# Nanobody binder against a BlaI/MecI family transcriptional repressor: design notes

The target is a transcriptional repressor of the BlaI/MecI family from Gammaproteobacteria, and the sequence shown may be one domain of it.

Target sequence: MNNLPKPTKTELAILNIMWMISPATVRQIHEEIIKNGKTSYTTTLKMLQVMHQKGLVTRNSENKAHIYDPTLTKKATQRQMLEDLKNRLFGGSISSLVLQALGTNKTTKQSELDEIKALLDKVEENN

Starting nanobody sequence: DVQLVESGGGLVQPGGSLRLSCAASESISSYYRMAWYRQGPGEQRELVAVITDEGNTNYADSVKGRFTISRDNAKNMVYLLMSNLRPEDTAVYYCNRPDGTPWGQGTQVTVSS

Computed backbone of the complex, before any changes:
Amino acid sequence: MNNLPKPTKTELAILNIMWMISPATVRQIHEEIIKNGKTSYTTTLKMLQVMHQKGLVTRNSENKAHIYDPTLTKKATQRQMLEDLKNRLFGGSISSLVLQALGTNKTTKQSELDEIKALLDKVEENN
Amino acid sequence: DVQLVESGGGLVQPGGSLRLSCAASESISSYYRMAWYRQGPGEQRELVAVITDEGNTNYADSVKGRFTISRDNAKNMVYLLMSNLRPEDTAVYYCNRPDGTPWGQGTQVTVSS
């Protein structure tokens, strides 16, 4: 449905910040990035400009400072990346993808298992 | 391609109200922001109002306090409630996501005595 390029690891990290604080200026996004690492303001600016050119973020220059937002919601990005992974690596099989994810998480907590069971029950109930 | 169909425009007197609607052919729930724009005669298209998926809104100064944007993701609709309309609000109104293409045909709003 949405043909936007998949974000890189670094771009996804920036998007996660933006889903929390947007709409936001470059300065505001930068201040969140540097809480957990060292990055120059110029690097943050360049990354946002590239992301805008790729369509991953939108930019509004109506005000004196450019305001950035993600193009897609977090949920939509998750769905897009899962659908791509499902088709590319799991032959379009959602069950294969889910089974592999559960199989690699050997320390899955009982509370997470209960949540997954509850979600499955809700899906069956609505069908 | 997303098709956008704007409706609800018309001829109203100054001080009147209109409610514009925007129907999208595909789900708008995936888009973080949806917006209304307008284009008056001989003018460039300008941003009027924006709403995020969380319901946060922002408005152009010229319409602040008079217009209200809303969205209904379940119905795949975006709305613009326009109150206390003035002759300078006369324009073709369009909905879209920021930086989005293509545009719909828009809906004409004419405010005249």

Structures and outcomes here are all computed, not measured, so every statement about binding is a prediction read from modelled complexes.

**Design 1.** What Asp99Ile did, basically, was reduce predicted binding. Residue 99 (binder numbering simply runs along the chain shown) sits in CDR3, and the swap replaced a small, negatively charged side chain with a branched, nonpolar one. Neither the starting nanobody nor this variant settled into a reliable modelled position on the target, so there were no contacts to compare and the drop stayed unexplained. The starting sequence remained the template.

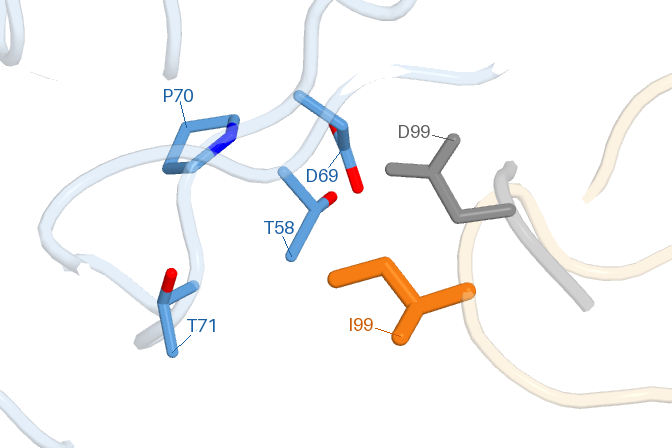
Close-up of Asp99Ile, with the old side chain in gray, the new one in orange and target residues Thr58, Asp69, Pro70 and Thr71 in blue. Each close-up shows one of several predicted models, with close polar atoms joined by dashes; the discussion ignores those that don't recur across predictions.

**Design 2.** Affinity of the binder for the target following Tyr32Thr, with the template as reference, was predicted to increase by a large margin. The template had offered no dependable contacts for Tyr32, in CDR1. With Thr32 the complex became well defined: the side chain hydrogen-bonded to target Asp69 and to the backbone of Pro70, and lay against Thr73, while the backbones of Thr32 and target Thr71 bonded to each other. A side chain smaller than Tyr may fit this stretch better, though without a trustworthy starting pose that is only an inference. Tyr32Thr was carried forward as the new template.

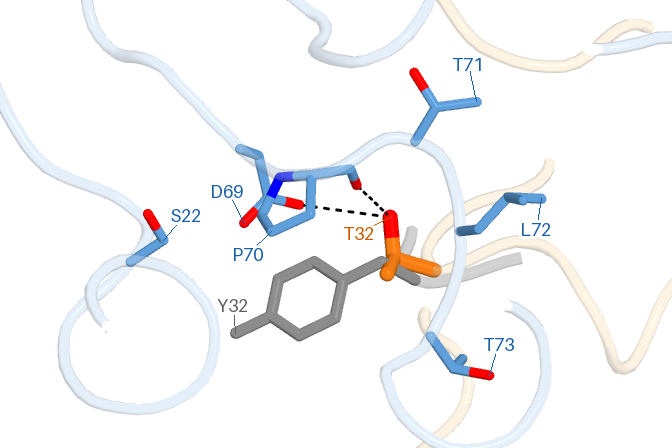
Close-up of Tyr32Thr with target residues Ser22, Asp69, Pro70, Thr71, Leu72 and Thr73.

**Design 3.** For this binder, Ser29Val/Tyr31His/Thr32Gln/Asp99Asn was predicted to hinder binding severely. In the template, Ser29 only grazed target Thr73, Tyr31 rested on Thr71 and Leu72, and Thr32 made the bonds described above. Asp99 hydrogen-bonded to target His52 and to the backbone of Arg59, and also touched Thr58. None of this could be placed reliably in the variant. Three contacting residues changed at once, so the loss cannot be pinned on one of them. The template stayed.

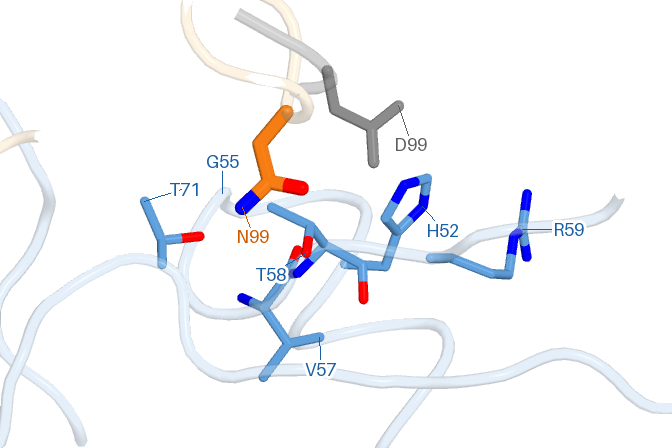
Close-up of the Asp99Asn position with target residues His52, Gly55, Val57, Thr58, Arg59 and Thr71.

**Design 4.** Computed for Asp99Ser: far weaker binding to the target. This swap tested CDR3 residue 99 alone. Asp99 had held target His52 and the backbone of Arg59 through hydrogen bonds and lain against Thr58; with Ser99 the modelled complex was no longer dependable. Ser is polar but shorter and uncharged, so it probably could not stand in for Asp here. The template was kept.

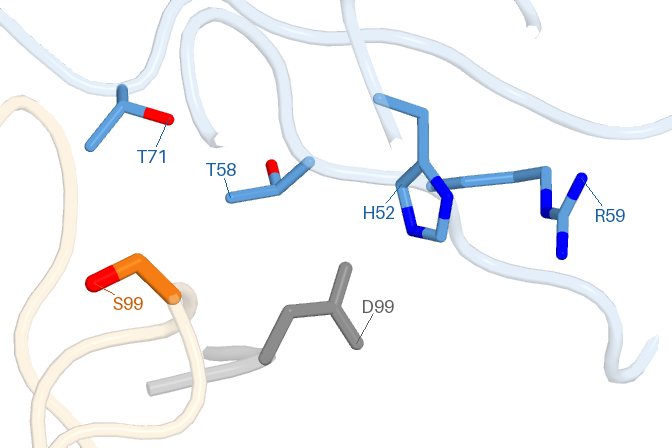
Close-up of Asp99Ser with target residues His52, Thr58, Arg59 and Thr71.

**Design 5.** Benchmarked against the template, the Asp99Phe variant was predicted to rank lower for binding. Phe99 lay against target Arg59 and Asn60, but the hydrogen bonds to His52 and to the Arg59 backbone were gone, as was the contact with Thr58. The neighboring Pro98 also came away from Thr58. The likely reason is that a nonpolar ring cannot replace the hydrogen bonds of Asp, and its new contacts did not make up for them. The template did not change.

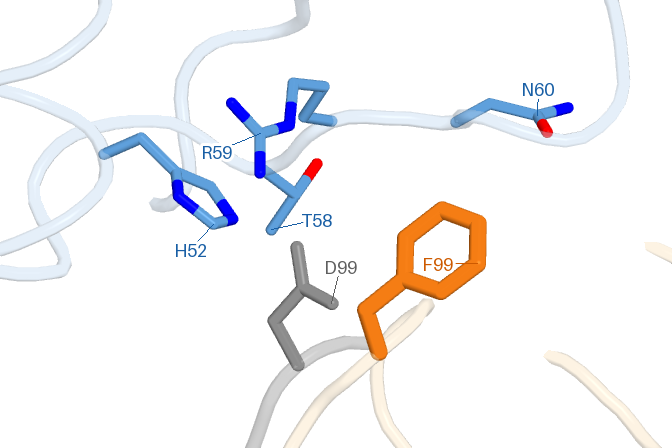
Close-up of Asp99Phe with target residues His52, Thr58, Arg59 and Asn60.

**Design 6.** Annotation for Thr32Ile/Arg33Ile/Asp53Glu/Arg97Tyr: strongly affinity-reducing, by prediction. In the template, Thr32 bonded along target residues 69 to 71, and its CDR1 neighbor Arg33 formed a salt bridge with Asp69. Asp53 in CDR2 rested on Thr73, and Arg97 in CDR3 on Thr71. No reliable contacts remained in the variant. Uncharged Ile cannot form a salt bridge, so losing Arg33 probably contributed, but the four swaps were never separated. The template stood.

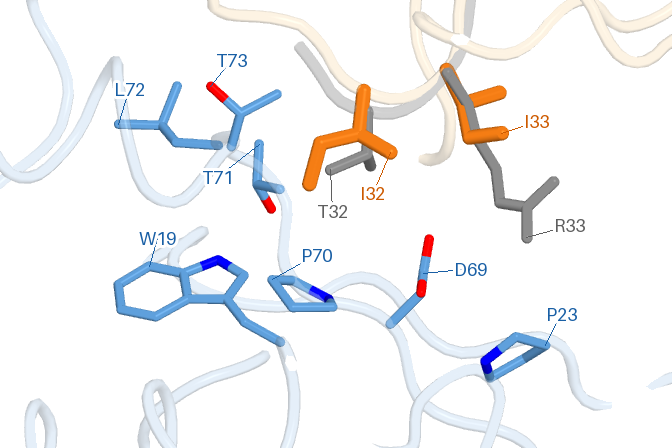
Close-up of Thr32Ile and Arg33Ile with target residues Trp19, Pro23, Asp69, Pro70, Thr71, Leu72 and Thr73.

**Design 7.** What Ser30Ala/Pro98Leu/Asp99Phe did, basically, was boost predicted binding. Ala30 kept the backbone-to-backbone hydrogen bond that Ser30 had made with target Thr73. Leu98 gained a hydrogen bond from its own backbone to Thr58 and lay against Asp69. Phe99 gave up Asp99's hydrogen bonds but spread over Thr58, Arg59, Asn60, Ile67 and Asp69. Elsewhere, Thr32 exchanged its contact with Thr73 for a hydrogen bond to the Leu72 backbone, and Arg33 reached Pro23. Phe99 alone had scored poorly in Design 5, so its wider contact here probably depended on the accompanying swaps, though which one mattered is unknown. All three were carried forward in the new template.

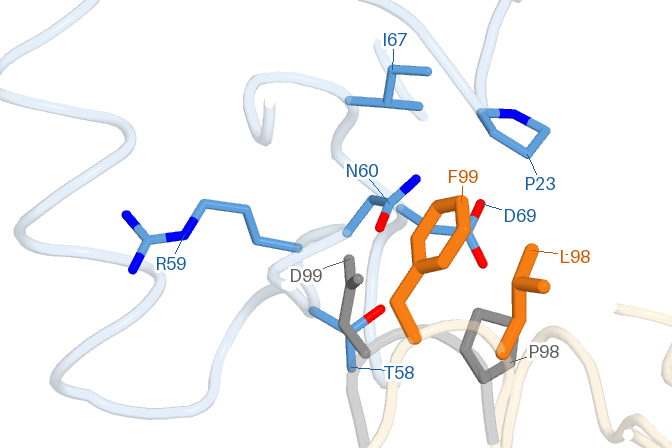
Close-up of Asp99Phe and Pro98Leu with target residues Pro23, Thr58, Arg59, Asn60, Ile67 and Asp69.

**Design 8.** Affinity of the binder for the target following Ser29Ala, with the template as reference, was predicted to be maintained. Residue 29, in CDR1, had no lasting contact with the target either as Ser or as Ala. Removing a hydroxyl group that does no work at the interface would be expected to cost little. The template was left as it was.

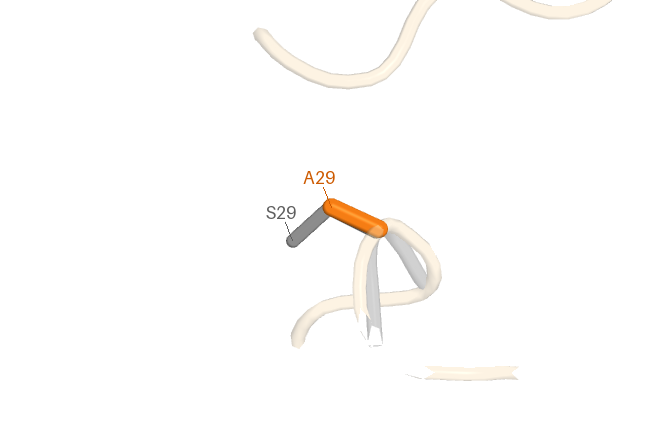
Close-up of Ser29Ala, where no target residue is close enough to be drawn.

**Design 9.** For this binder, Glu26Gln was predicted to be binding-neutral. Glu26, at the start of CDR1, made no lasting contact with the target, and Gln26 did no more than brush target Met1. The swap removed a negative charge while keeping a similar size, and that charge apparently had no partner worth losing. The template was retained.

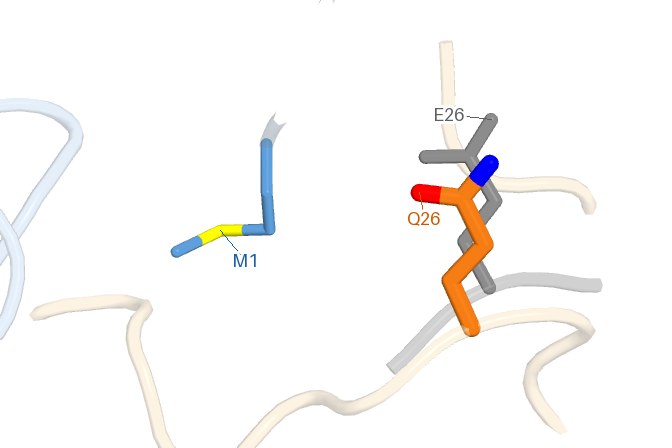
Close-up of Glu26Gln with target residue Met1.

**Design 10.** Computed for Arg97Ile: tighter binding to the target. Arg97, in CDR3, had come only lightly against target Thr58 and Thr71, and Ile97 kept just a light touch on Thr58. The swap therefore traded a long, charged side chain for a compact, nonpolar one without adding any contact, and the contacts do not explain the predicted gain. Arg97Ile was carried forward as the new template.

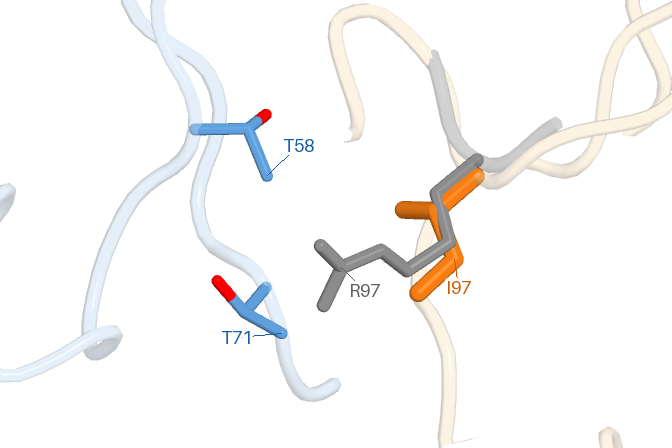
Close-up of Arg97Ile with target residues Thr58 and Thr71.

**Design 11.** Benchmarked against the template, the Leu98Ile variant was predicted to rank lower for binding. Ile98 kept the hydrogen bond from its backbone to target Thr58 and even lay against Asp69. The one recorded loss was in CDR1, where the Thr32 side chain no longer bonded to the backbone of Thr73. Leu and Ile are equally nonpolar but differ in shape, so position 98 may be sensitive to shape; the contacts explain the result only in part. The template stayed.

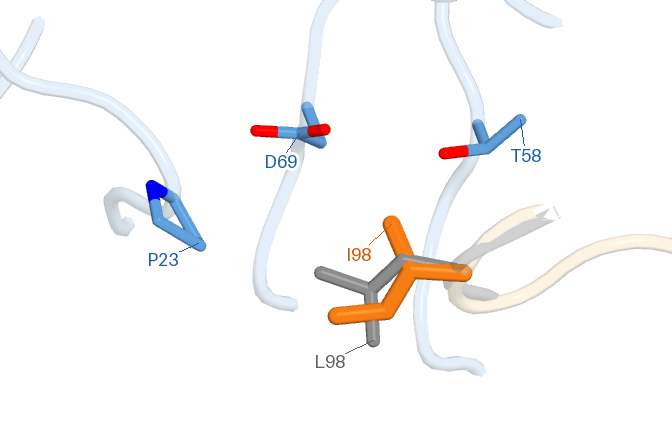
Close-up of Leu98Ile with target residues Pro23, Thr58 and Asp69.

**Design 12.** Annotation for Glu26Leu/Arg33Leu/Leu98Gln/Phe99Gln: strongly affinity-reducing, by prediction. Glu26 had only skimmed target Met1 and Asn2. Arg33 had more to lose: a salt bridge with Asp69, a hydrogen bond to the Ser22 backbone and contact with Pro23. Leu98 had its backbone bond to Thr58, and Phe99 covered six target residues, from Pro23 to Asp69. No dependable complex remained. Swapping a charged residue for a nonpolar one, and an aromatic one for a polar one, probably hurt, but the shares cannot be divided. The template was kept.

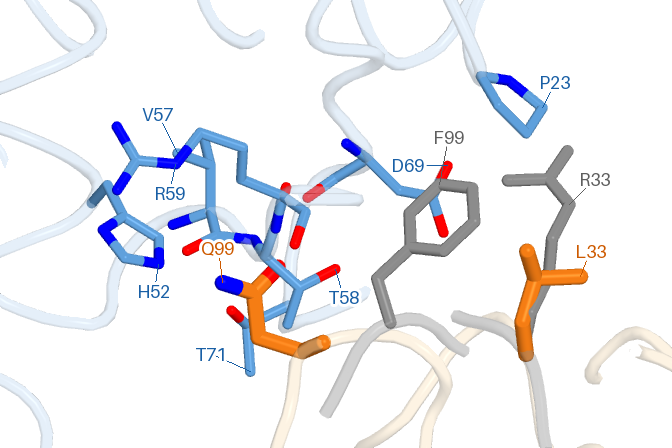
Close-up of Phe99Gln and Arg33Leu with target residues Pro23, His52, Val57, Thr58, Arg59, Asp69 and Thr71.

**Design 13.** What Asn56Ser did, basically, was leave predicted binding as it was. Residue 56, in CDR2, made no lasting contact with the target before or after the swap. The only recorded change was at a distance, where binder Glu26 settled against target Met1, with no visible benefit. A swap between two polar residues away from the contact surface would be expected to matter little. The template did not change.

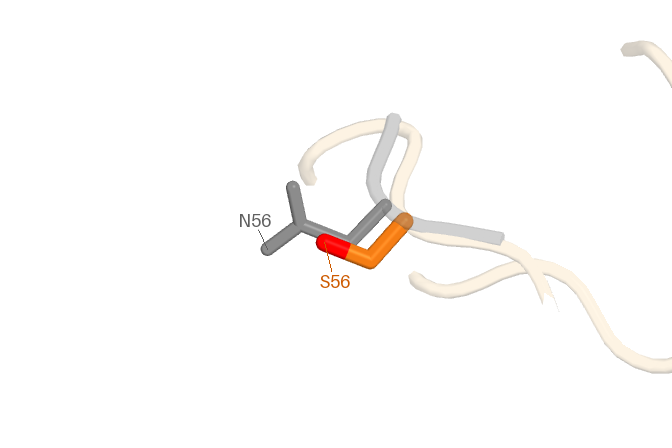
Close-up of Asn56Ser, where no target residue is close enough to be drawn.

**Design 14.** Affinity of the binder for the target following Ser29Ala/Thr32Leu/Glu54Asp/Gly100Ser, with the template as reference, was predicted to increase. The main change was at residue 32: Thr32 had hydrogen-bonded to the backbone of target residues 70 to 73, whereas Leu32 lay against Pro70 and Thr73 and kept only the backbone-to-backbone bond with Thr71. Residues 29 and 100 made the same faint contacts as before, with Thr73 and Thr58, and residue 54 made none. Arg33 added a hydrogen bond to Ser22. Nonpolar contact from Leu32 may have repaid the lost bonds, but the swaps were not separated. All four were carried forward in the new template.

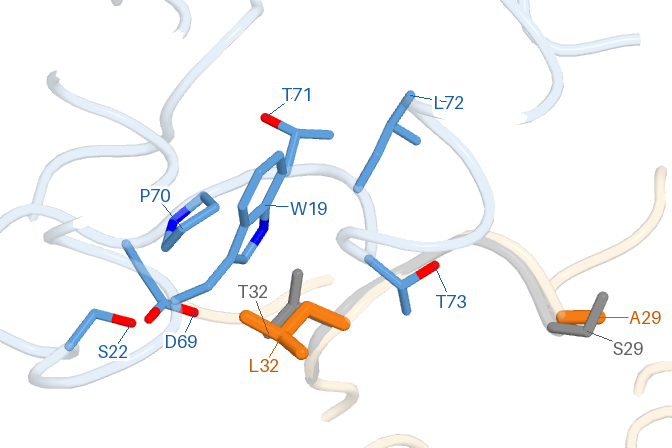
Close-up of Thr32Leu and Ser29Ala with target residues Trp19, Ser22, Asp69, Pro70, Thr71, Leu72 and Thr73.

**Design 15.** For this binder, Ser27Gly/Ala30Leu/Leu32Ala/Phe99Met was predicted to hinder binding severely. Ser27 had no lasting contact to lose. Ala30 had its backbone bond to target Thr73, Leu32 its contacts with Pro70 and Thr73, and Phe99 its broad surface from Pro23 to Asp69. The variant gave no trustworthy complex. Ala32 and Met99 are both nonpolar, but Ala is much smaller than Leu and Met lacks an aromatic ring, so lost coverage is a plausible cause. The template stayed.

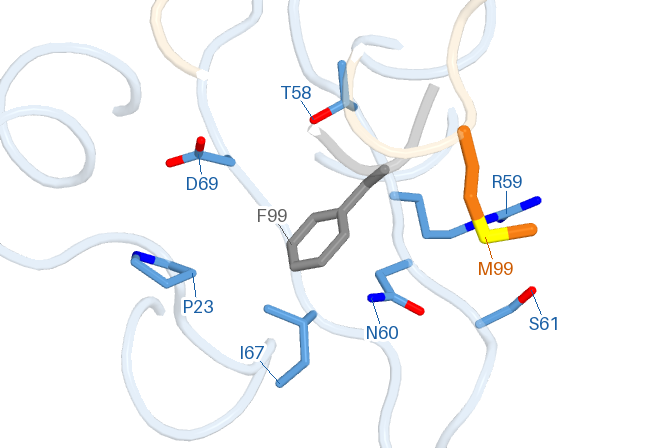
Close-up of Phe99Met with target residues Pro23, Thr58, Arg59, Asn60, Ser61, Ile67 and Asp69.

**Design 16.** Computed for Ala30Asn/Arg33Lys/Leu98His/Phe99Ser: far weaker binding to the target. Asn30 gained contacts with target Met1 and Ala76 and a hydrogen bond to Arg79, while keeping its backbone bond to Thr73. Lys33 preserved the salt bridge with Asp69 but lost Ser22 and Pro23. His98 touched Thr58 without the former backbone bond, and Ser99 merely grazed Arg59. Leu32 shifted from Thr73 toward Asp69, and the backbone of Leu47 bonded to Glu62. Small, polar Ser99 probably could not cover what Phe99 had, and the new contacts did not compensate. The template was kept.

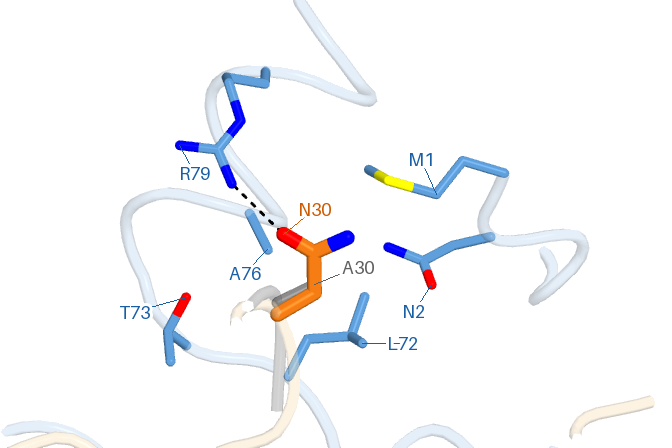
Close-up of Ala30Asn with target residues Met1, Asn2, Leu72, Thr73, Ala76 and Arg79.

**Design 17.** Benchmarked against the template, the Phe99Ile variant was predicted to rank far lower for binding. This swap tested residue 99 by itself. Phe99 had covered target Pro23, Thr58, Arg59, Asn60, Ile67 and Asp69; Ile99 made only slight contact with Thr58 and Arg59, and the neighboring Leu98 lost its backbone bond to Thr58. Ile is nonpolar too, so the likely shortfall was the size and flat aromatic surface of Phe. The template stood.

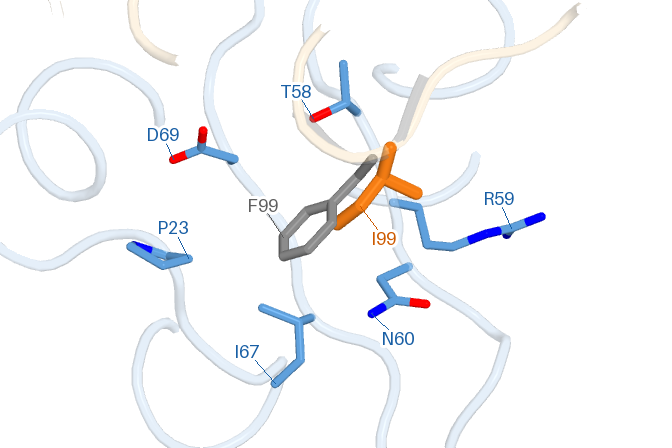
Close-up of Phe99Ile with target residues Pro23, Thr58, Arg59, Asn60, Ile67 and Asp69.

**Design 18.** Annotation for Ala30His/Tyr31Asn/Leu98Lys/Ser100Lys: strongly affinity-reducing, by prediction. In the template, Tyr31 rested on target Thr71 and Leu72, Ala30 and Leu98 held Thr73 and Thr58 through backbone bonds, and Ser100 hardly met Thr58. None of these contacts could be placed with confidence afterward. Asn31 lacks the aromatic ring of Tyr, and two added positive charges in CDR3 may have suited the site poorly, but no single swap can be blamed. The template was retained.

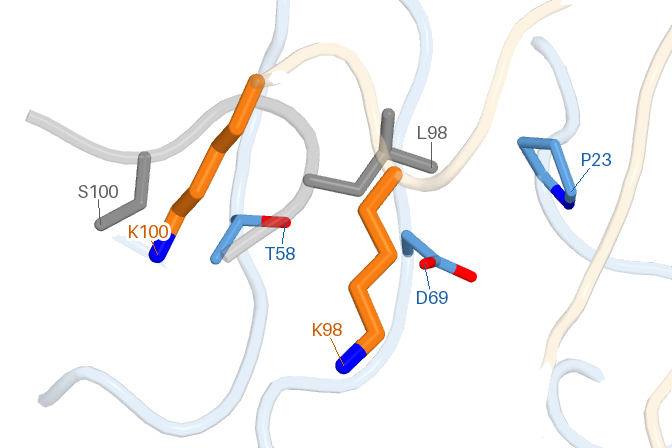
Close-up of Leu98Lys and Ser100Lys with target residues Pro23, Thr58 and Asp69.

**Design 19.** What Ala30Ser/Leu98Pro/Phe99Asp did, basically, was reduce predicted binding by a wide margin. These swaps restored the starting residues at all three positions. Asp99 regained its hydrogen bonds to target His52 and the Arg59 backbone, and Ser30 added one to Asn2. Against that, Phe99's broad contact vanished, Pro98 scarcely met Thr58, Leu32 left Thr73, and Arg33 lost both bonds to Ser22. The few polar bonds gained probably could not repay so much lost contact. The template did not change.

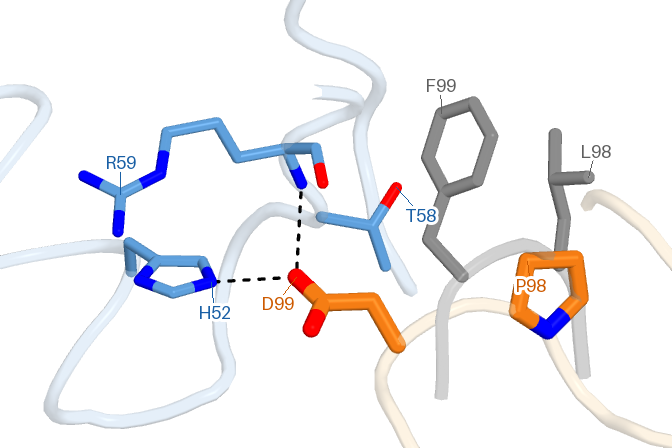
Close-up of Phe99Asp and Leu98Pro with target residues His52, Thr58 and Arg59.

The best design overall was therefore the Design 14 variant, predicted to bind far better than the starting nanobody.

Final nanobody sequence: DVQLVESGGGLVQPGGSLRLSCAASESIAAYLRMAWYRQGPGEQRELVAVITDDGNTNYADSVKGRFTISRDNAKNMVYLLMSNLRPEDTAVYYCNILFSTPWGQGTQVTVSS

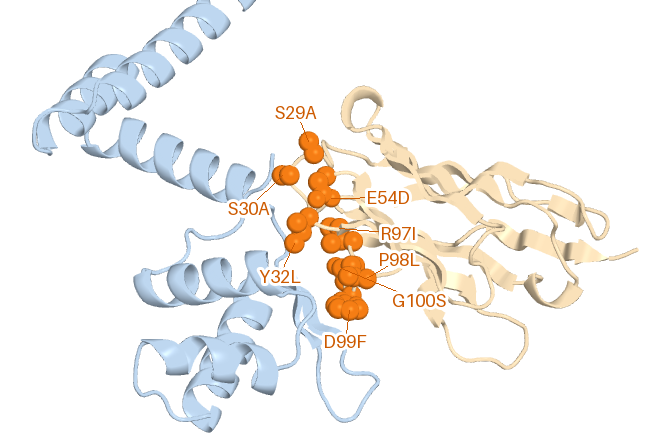
The whole final complex, with the target in pale blue, the binder in pale orange and the side chains that differ from the start as orange spheres.

**What this target wants from a binder.** The predictions favor two neighboring groups of contacts, one from CDR3 and one from CDR1. In CDR3, position 99 wants a large aromatic side chain: Phe covers target residues from Pro23 to Asp69, and Ile alone in its place was far worse. That preference depends on context, since beside Pro98 and Ser30 the predictions favored Asp99 over Phe99. Position 98 favors Leu, whose backbone bonds to Thr58; even Ile was worse, and Gln, His, Lys and Pro appeared only in losing combinations. Position 97 favors Ile over Arg, for reasons the contacts do not show.

In CDR1, position 33 appears to need a positive charge facing target Asp69. Arg also reaches Ser22 and Pro23, which Lys did not, though neither Lys nor the nonpolar replacements were tested alone. Position 32 favors Thr over Tyr; Leu did well there, but only alongside other swaps. Tyr31 supplies an aromatic surface for Thr71 and Leu72, and its replacements were likewise tried only in groups. Position 30 works mainly through its backbone, and Ala is sufficient. In CDR2, Asp53 rests on Thr73, but its importance was not isolated.

Swaps at positions 26, 29 and 56 can be nearly neutral, so they offer little to gain. The predictions advise against shrinking Phe99 or making it polar once Leu98 is in place, against giving up the charge at position 33, and against trading broad contact around Thr58 to Asp69 for a few new hydrogen bonds elsewhere.